Nanobody variants against gentoo penguin adipocyte fatty acid-binding protein

Target, adipocyte fatty acid-binding protein from Pygoscelis papua: MCDQFVGTWKFLSSENFEDYMKELGVGFATRKMAGVAKPNVTISINGDVITIKTESTFKNTEVSFRLGEEFDETTADDRKTKNVITLDNGILNQVQKWDGKETVIKRKVMDGNLVVECTMNTVTSKRVYERA

Starting nanobody (VHH): EVQLVESGGGLVKPGGSLRLSCAASGFTGDKDIMAWFRQAPGKEREFVSAIRKGIPEFYADSVKGRFTISRDNAKNSLYLQMNSLRAEDTAVYYCARIGIHSEQPSFSDFIYWGQGTLVTVSS

Predicted starting complex, target first:
């Protein structure tokens, strides 16, 4: 059930995001600029299509997808990736692949907050958003 | 050849102002990000401010409201107006031009750095 994700989420906190970006291979200047950004995340559902929009002064991104169907995304750091997002026990689980590599992005609602955990290899970042 | 040359650094008392300049040459695109970074002794180089055509200027929280970035495209120059300076603003300030590549397989940014200009804020 994805209804719990719907709404606008305001950036609250971040842990280990610099190291996660470094593990992705994101360049120094991009990591430093992205690290100071405080994005809003807006999630909406129209029929079976889920849209996740991330907005900040650094960069805006938007993806629309159906669960279980592969889609393309050019990330904020300009990777051209293939993605599948599934819903497992209330967690939106995104597997993102490029150049033989993968990162996993998990989104869950905990205690009224949107928690986004990103893992590349052994490096995990946690970013928390509160309902706007 | 791509060159970035900073100027305008110096010694200033707390509460004072300085204006940094960066003369850029050898660049032909207008989509790249122009930015100021700074590096205090013993610290990692940190982001200060950035500007790109069509995107609002943005600032690190520590300088927002005190520093203003601007660009003169005709002179191919970048500026940083620094007001209400504090001791923690003491650093070498670097001008940077940042190209973001989208071509496979490289996703790393492409950075040209200037040589830096020293700003010392001290009583």

The target site comprised a largely hydrophobic helical face (Phe28, Ala29, Met33, Val36), a loop bearing Thr57 and Phe58, and the acidic pair Asp77 and Asp78. The nanobody met it with framework residues as well as its CDR loops. All structures and outcomes here were computed, and no affinity was measured. Numbering is sequential along each chain and follows no antibody scheme.

1. Swapping Arg52 to Asn in CDR2 and Ser108 to Tyr in CDR3 gave a variant that ranked worse than the starting nanobody. The old residues had only grazed target Phe58 and Gly27, respectively. No reliable pose emerged, so contacts could not explain the drop.

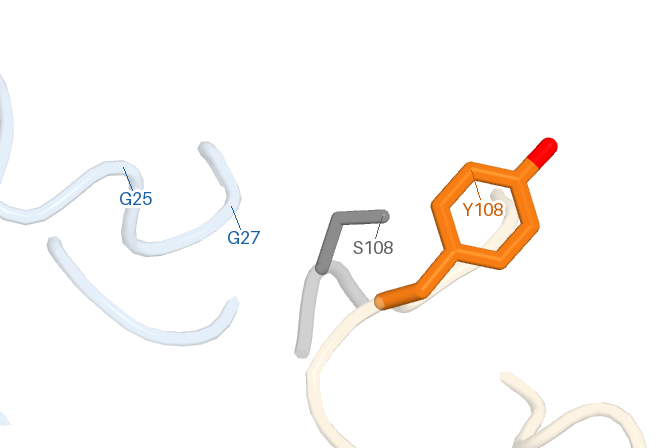
Ser108 to Tyr is shown with target Gly25 and Gly27, the old side chain gray, the new one orange and target residues blue. The close-ups each come from a single predicted structure, whose polar contacts are dashed; the description keeps to bonds found in a majority of the models.

2. With Ile98 to Phe and Phe107 to Ala, both in CDR3, the variant ranked worse. Ile98 had rested on target Ala29 and Met33, and Phe107 on target Asp78. Crowding at the helix or loss of the ring might have been responsible, but the new pose was too uncertain to tell. The starting nanobody remained the parent sequence.

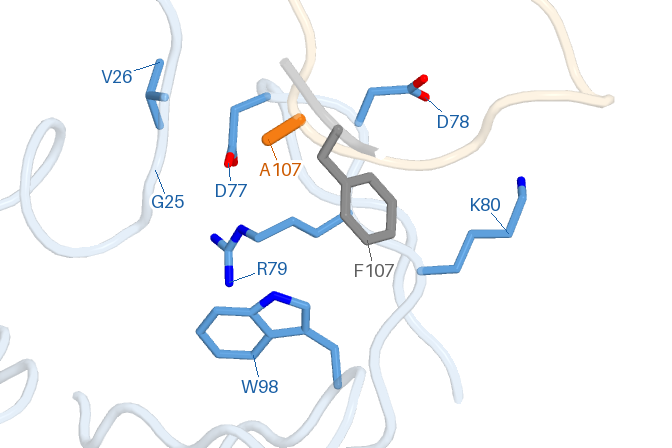
Phe107 to Ala is shown with target Gly25, Val26, Asp77, Asp78 and neighbours.

3. Arg52 to Asn and Ser108 to Tyr, joined by Ile100 to Lys in CDR3, ranked better and became the parent sequence. Where Ile100 had skimmed target Asp78, the positively charged lysine packed against it and formed a salt bridge. Asn52 held no stable contact, and Tyr108 only brushed that aspartate. Lys100 alone distinguished this from variant 1, suggesting that charge pairing helped in this background.

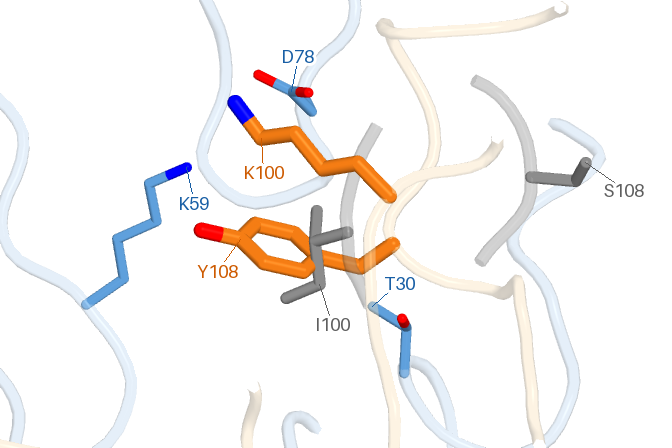
Ser108 to Tyr and Ile100 to Lys are shown with target Thr30, Lys59 and Asp78, the old binder overlaid on the new pose.

4. The CDR3 swaps Pro105 to Asn, Ser106 to Gln and Phe107 to His ranked about level and were not kept. Asn105 had no lasting partner, but Gln106 and His107 replaced light contacts with hydrogen bonds to the target backbone at Lys80 and Leu24. The binder shifted, and its Ile33 and Phe37 lost helix packing, perhaps offsetting those gains.

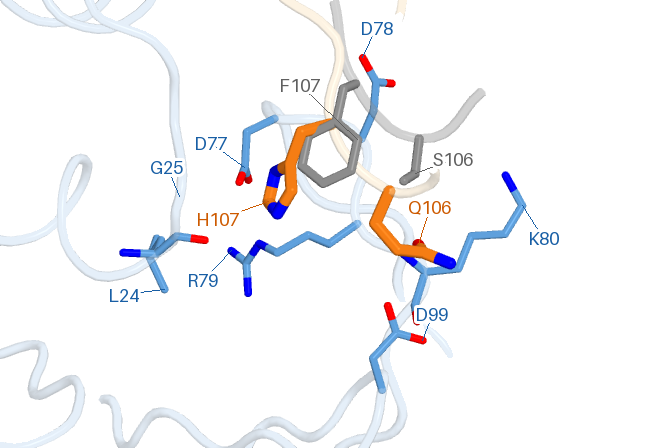
Phe107 to His and Ser106 to Gln are shown with target Leu24, Arg79, Lys80, Asp99 and neighbours.

5. Lys100 to Asn, Ser106 to Asn and Tyr108 to His left the ranking about unchanged, and the parent sequence stood. The salt bridge to target Asp78 disappeared, while Asn106 hydrogen-bonded to the backbone of target Gly25 and His108 to target Lys59. These new polar contacts may have compensated.

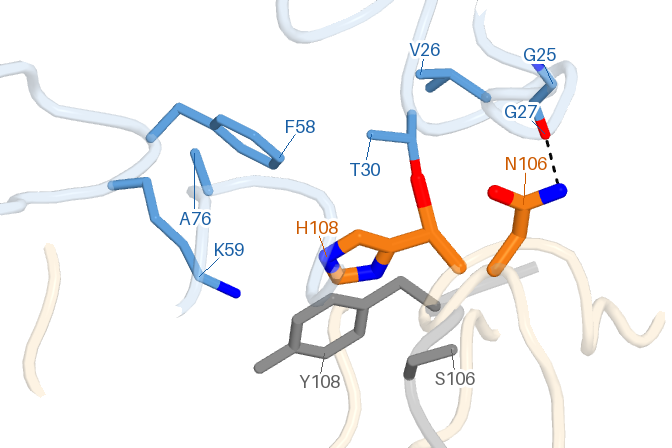
Tyr108 to His and Ser106 to Asn are shown with target Gly25, Val26, Thr30, Lys59 and neighbours.

6. A variant with Lys100 to His, Ser106 to Asn and Phe107 to His ranked much the same and was set aside. Position 100 traded its salt bridge for a hydrogen bond to target Thr30, possibly an even exchange. Asn106 touched the target only lightly, and His107 made no consistent contact.

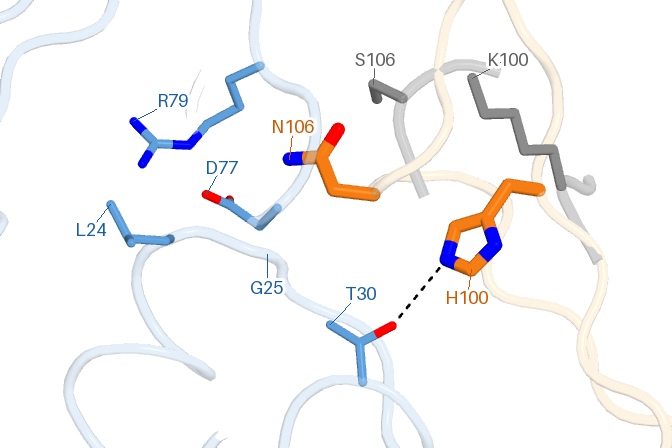
Ser106 to Asn and Lys100 to His are shown with target Gly25, Thr30, Asp77 and neighbours, the old binder overlaid on the new pose.

7. In CDR2, Glu57 to Thr and Phe58 to Leu ranked on a par with the parent sequence, which was retained. Unlike the glutamate, the threonine made a backbone hydrogen bond to target Thr57 and lay against target Phe58. Leucine preserved hydrophobic contact with target Met33 and Val36. Binder Phe37 and Ile98 lost helix contacts, which may have cancelled any benefit.

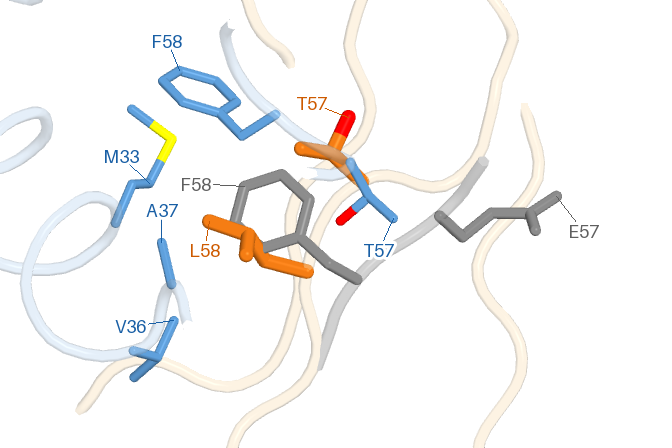
Phe58 to Leu and Glu57 to Thr are shown with target Met33, Val36, Ala37, Thr57 and Phe58.

8. Phe58 to Ile, Pro105 to Ser and Tyr108 to Phe made little difference to the ranking and were dropped. In a shifted pose, Ile58 still met target Thr57 and Phe58 but lost Met33 and Val36. Ser105 stayed marginal, while Phe108 gained a backbone hydrogen bond to target Thr30. Gains and losses appeared to balance.

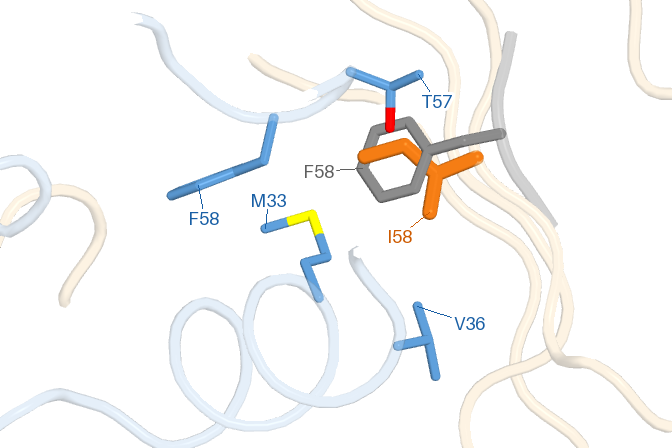
Phe58 to Ile is shown with target Met33, Val36, Thr57 and Phe58.

9. Pro105 to Tyr with Phe107 to His ranked about equally and was not adopted. Both old residues had only skirted the target's acidic pair. Tyr105 found no stable partner and His107 remained peripheral, consistent with neither position contributing much here.

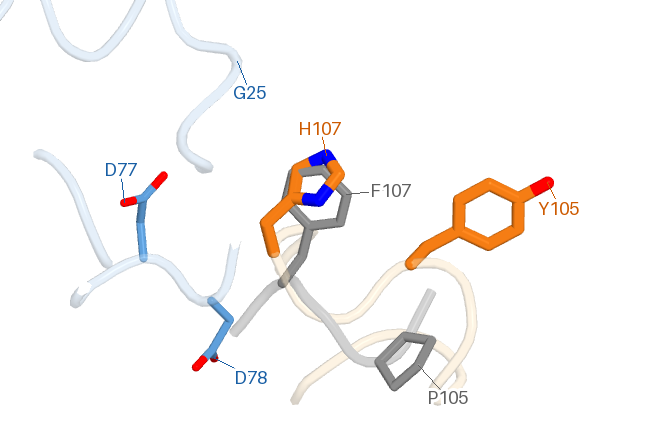
Phe107 to His and Pro105 to Tyr are shown with target Gly25, Asp77 and Asp78.

10. The CDR2 swaps Ile55 to Gly, Pro56 to Asn and Phe58 to Leu were expected to give a far stronger binder, and this became the parent sequence. Position 55 lost its contact with target Thr57, but binder Asn56, Ile33, Ala50 and Asn52 all newly closed around target Phe58. Leu58 kept its predecessor's partners. Adding glycine and removing proline may have freed the loop to wrap that aromatic ring, although no swap was isolated.

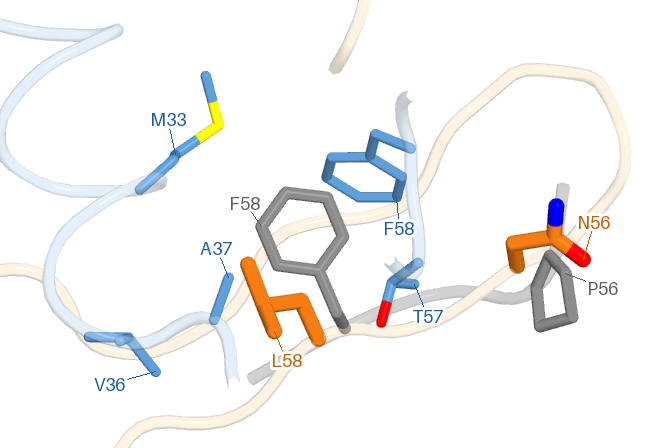
Phe58 to Leu and Pro56 to Asn are shown with target Met33, Val36, Ala37, Thr57 and Phe58.

11. Glu57 to Thr together with Ile98 to Thr ranked better, and both were carried forward. Position 57 stayed in light contact with the target loop, while position 98 gave up packing on target Ala29 and Met33. Binder Lys31 in CDR1 took over the salt bridge to target Asp78 from Lys100. These contacts did not clearly explain the gain.

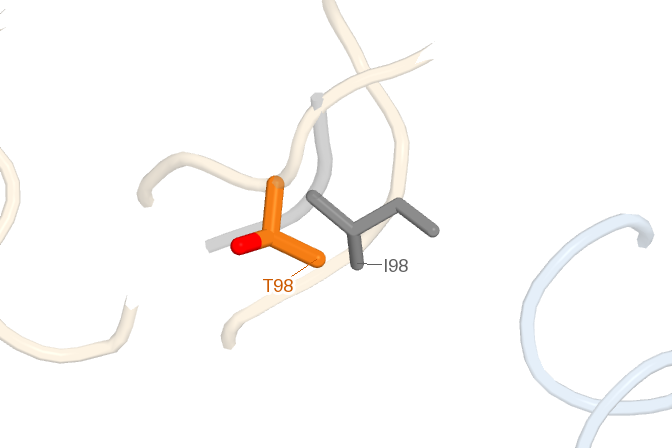
Ile98 to Thr is shown with the old binder overlaid on the new pose and no target residue near enough to draw.

12. Phe107 to Met and Asp109 to His, in CDR3, were expected to make a weaker binder and were discarded. Methionine kept the ring's contact with target Val26. Asp109, however, had hydrogen-bonded to both the backbone and side chain of target Thr30, which histidine scarcely reached. Losing that compact acceptor was a plausible cause, though binder Lys31 also lost its salt bridge.

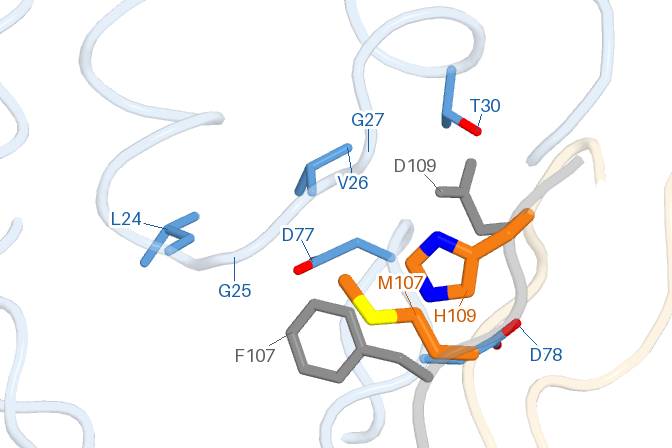
Phe107 to Met and Asp109 to His are shown with target Val26, Gly27, Thr30, Asp77 and neighbours.

13. With Asn52 to Ser, Phe107 to Ser and Tyr108 to Gln, the ranking held about steady and the parent sequence stayed. Ser52 still lay against target Phe58 but lacked asparagine's hydrogen bond to its backbone. Ser107 lost the packing on target Gly25 and Val26, Gln108 remained peripheral, and the Lys31 salt bridge vanished. Those interactions seemed dispensable here.

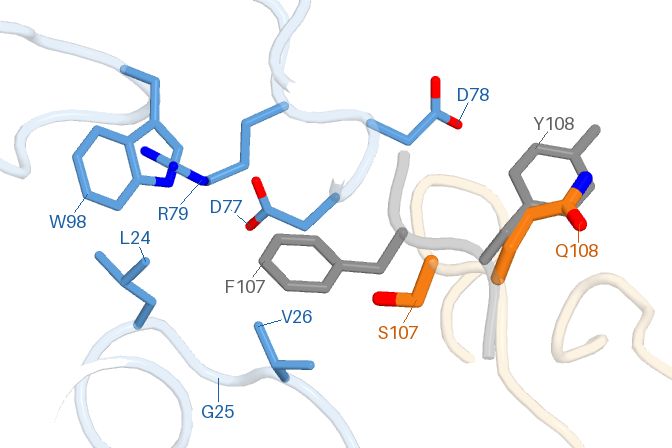
Phe107 to Ser and Tyr108 to Gln are shown with target Gly25, Val26, Asp78 and neighbours.

14. Lys31 to Asn and Ile33 to Trp in CDR1, with Asp109 to Thr, ranked far worse and were not kept. The salt bridge to target Asp78 and the hydrogen bonds to target Thr30 were lost. Tryptophan met target Met33 and Phe58 as isoleucine had, but the pose moved and binder Ala50 lost both partners. Its bulk may have compounded the polar losses.

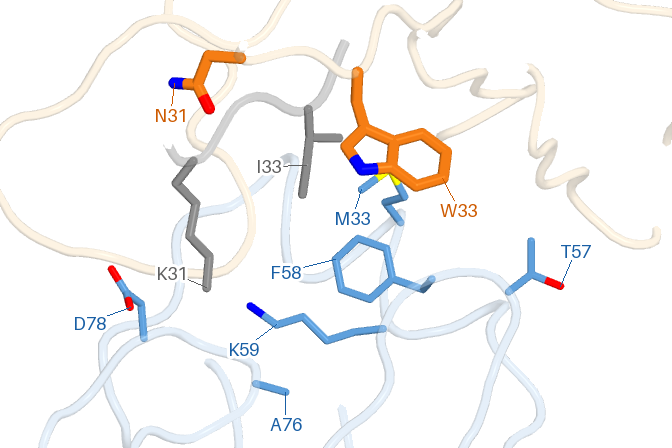
Ile33 to Trp and Lys31 to Asn are shown with target Met33, Phe58, Lys59, Asp78 and neighbours.

Variant 11 was the best overall and was expected to be a far stronger binder than the start, with a confidently modelled interface. It carried Arg52 to Asn, Ile55 to Gly, Pro56 to Asn, Glu57 to Thr, Phe58 to Leu, Ile98 to Thr, Ile100 to Lys and Ser108 to Tyr.

Final sequence: EVQLVESGGGLVKPGGSLRLSCAASGFTGDKDIMAWFRQAPGKEREFVSAINKGGNTLYADSVKGRFTISRDNAKNSLYLQMNSLRAEDTAVYYCARTGKHSEQPSFYDFIYWGQGTLVTVSS

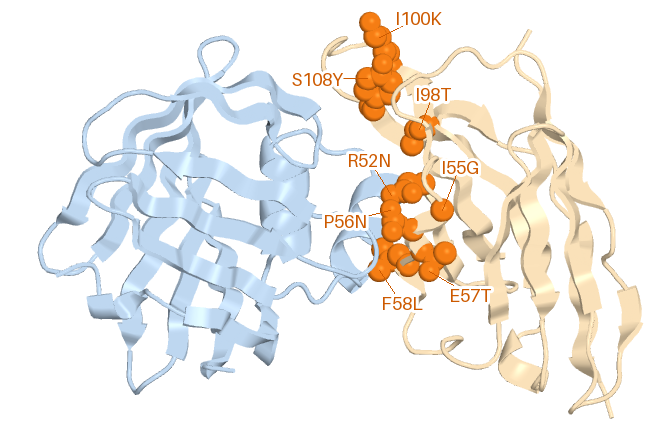
The whole final complex is shown with the target pale blue, the binder pale orange and side chains that differ from the start as orange spheres.

The predictions favored a binder that enclosed target Met33 and Phe58 with modest hydrophobic side chains (Ile33, Ala50, Leu58), alongside a CDR2 bearing Gly55 and Asn56. Framework aromatics Phe37, Phe47 and Trp113, with CDR3 Phe110, covered the target helix, while acidic Glu44 and Asp61 paired with target Lys32 and Lys38; none of these was varied. A lysine within reach of target Asp78 appeared useful but replaceable, and binder positions 105 to 108 tolerated several kinds of side chain. The predictions also favored keeping Asp109 against target Thr30 and avoiding bulky aromatics at binder positions 33 and 98, though each of these cautions rested on combined swaps.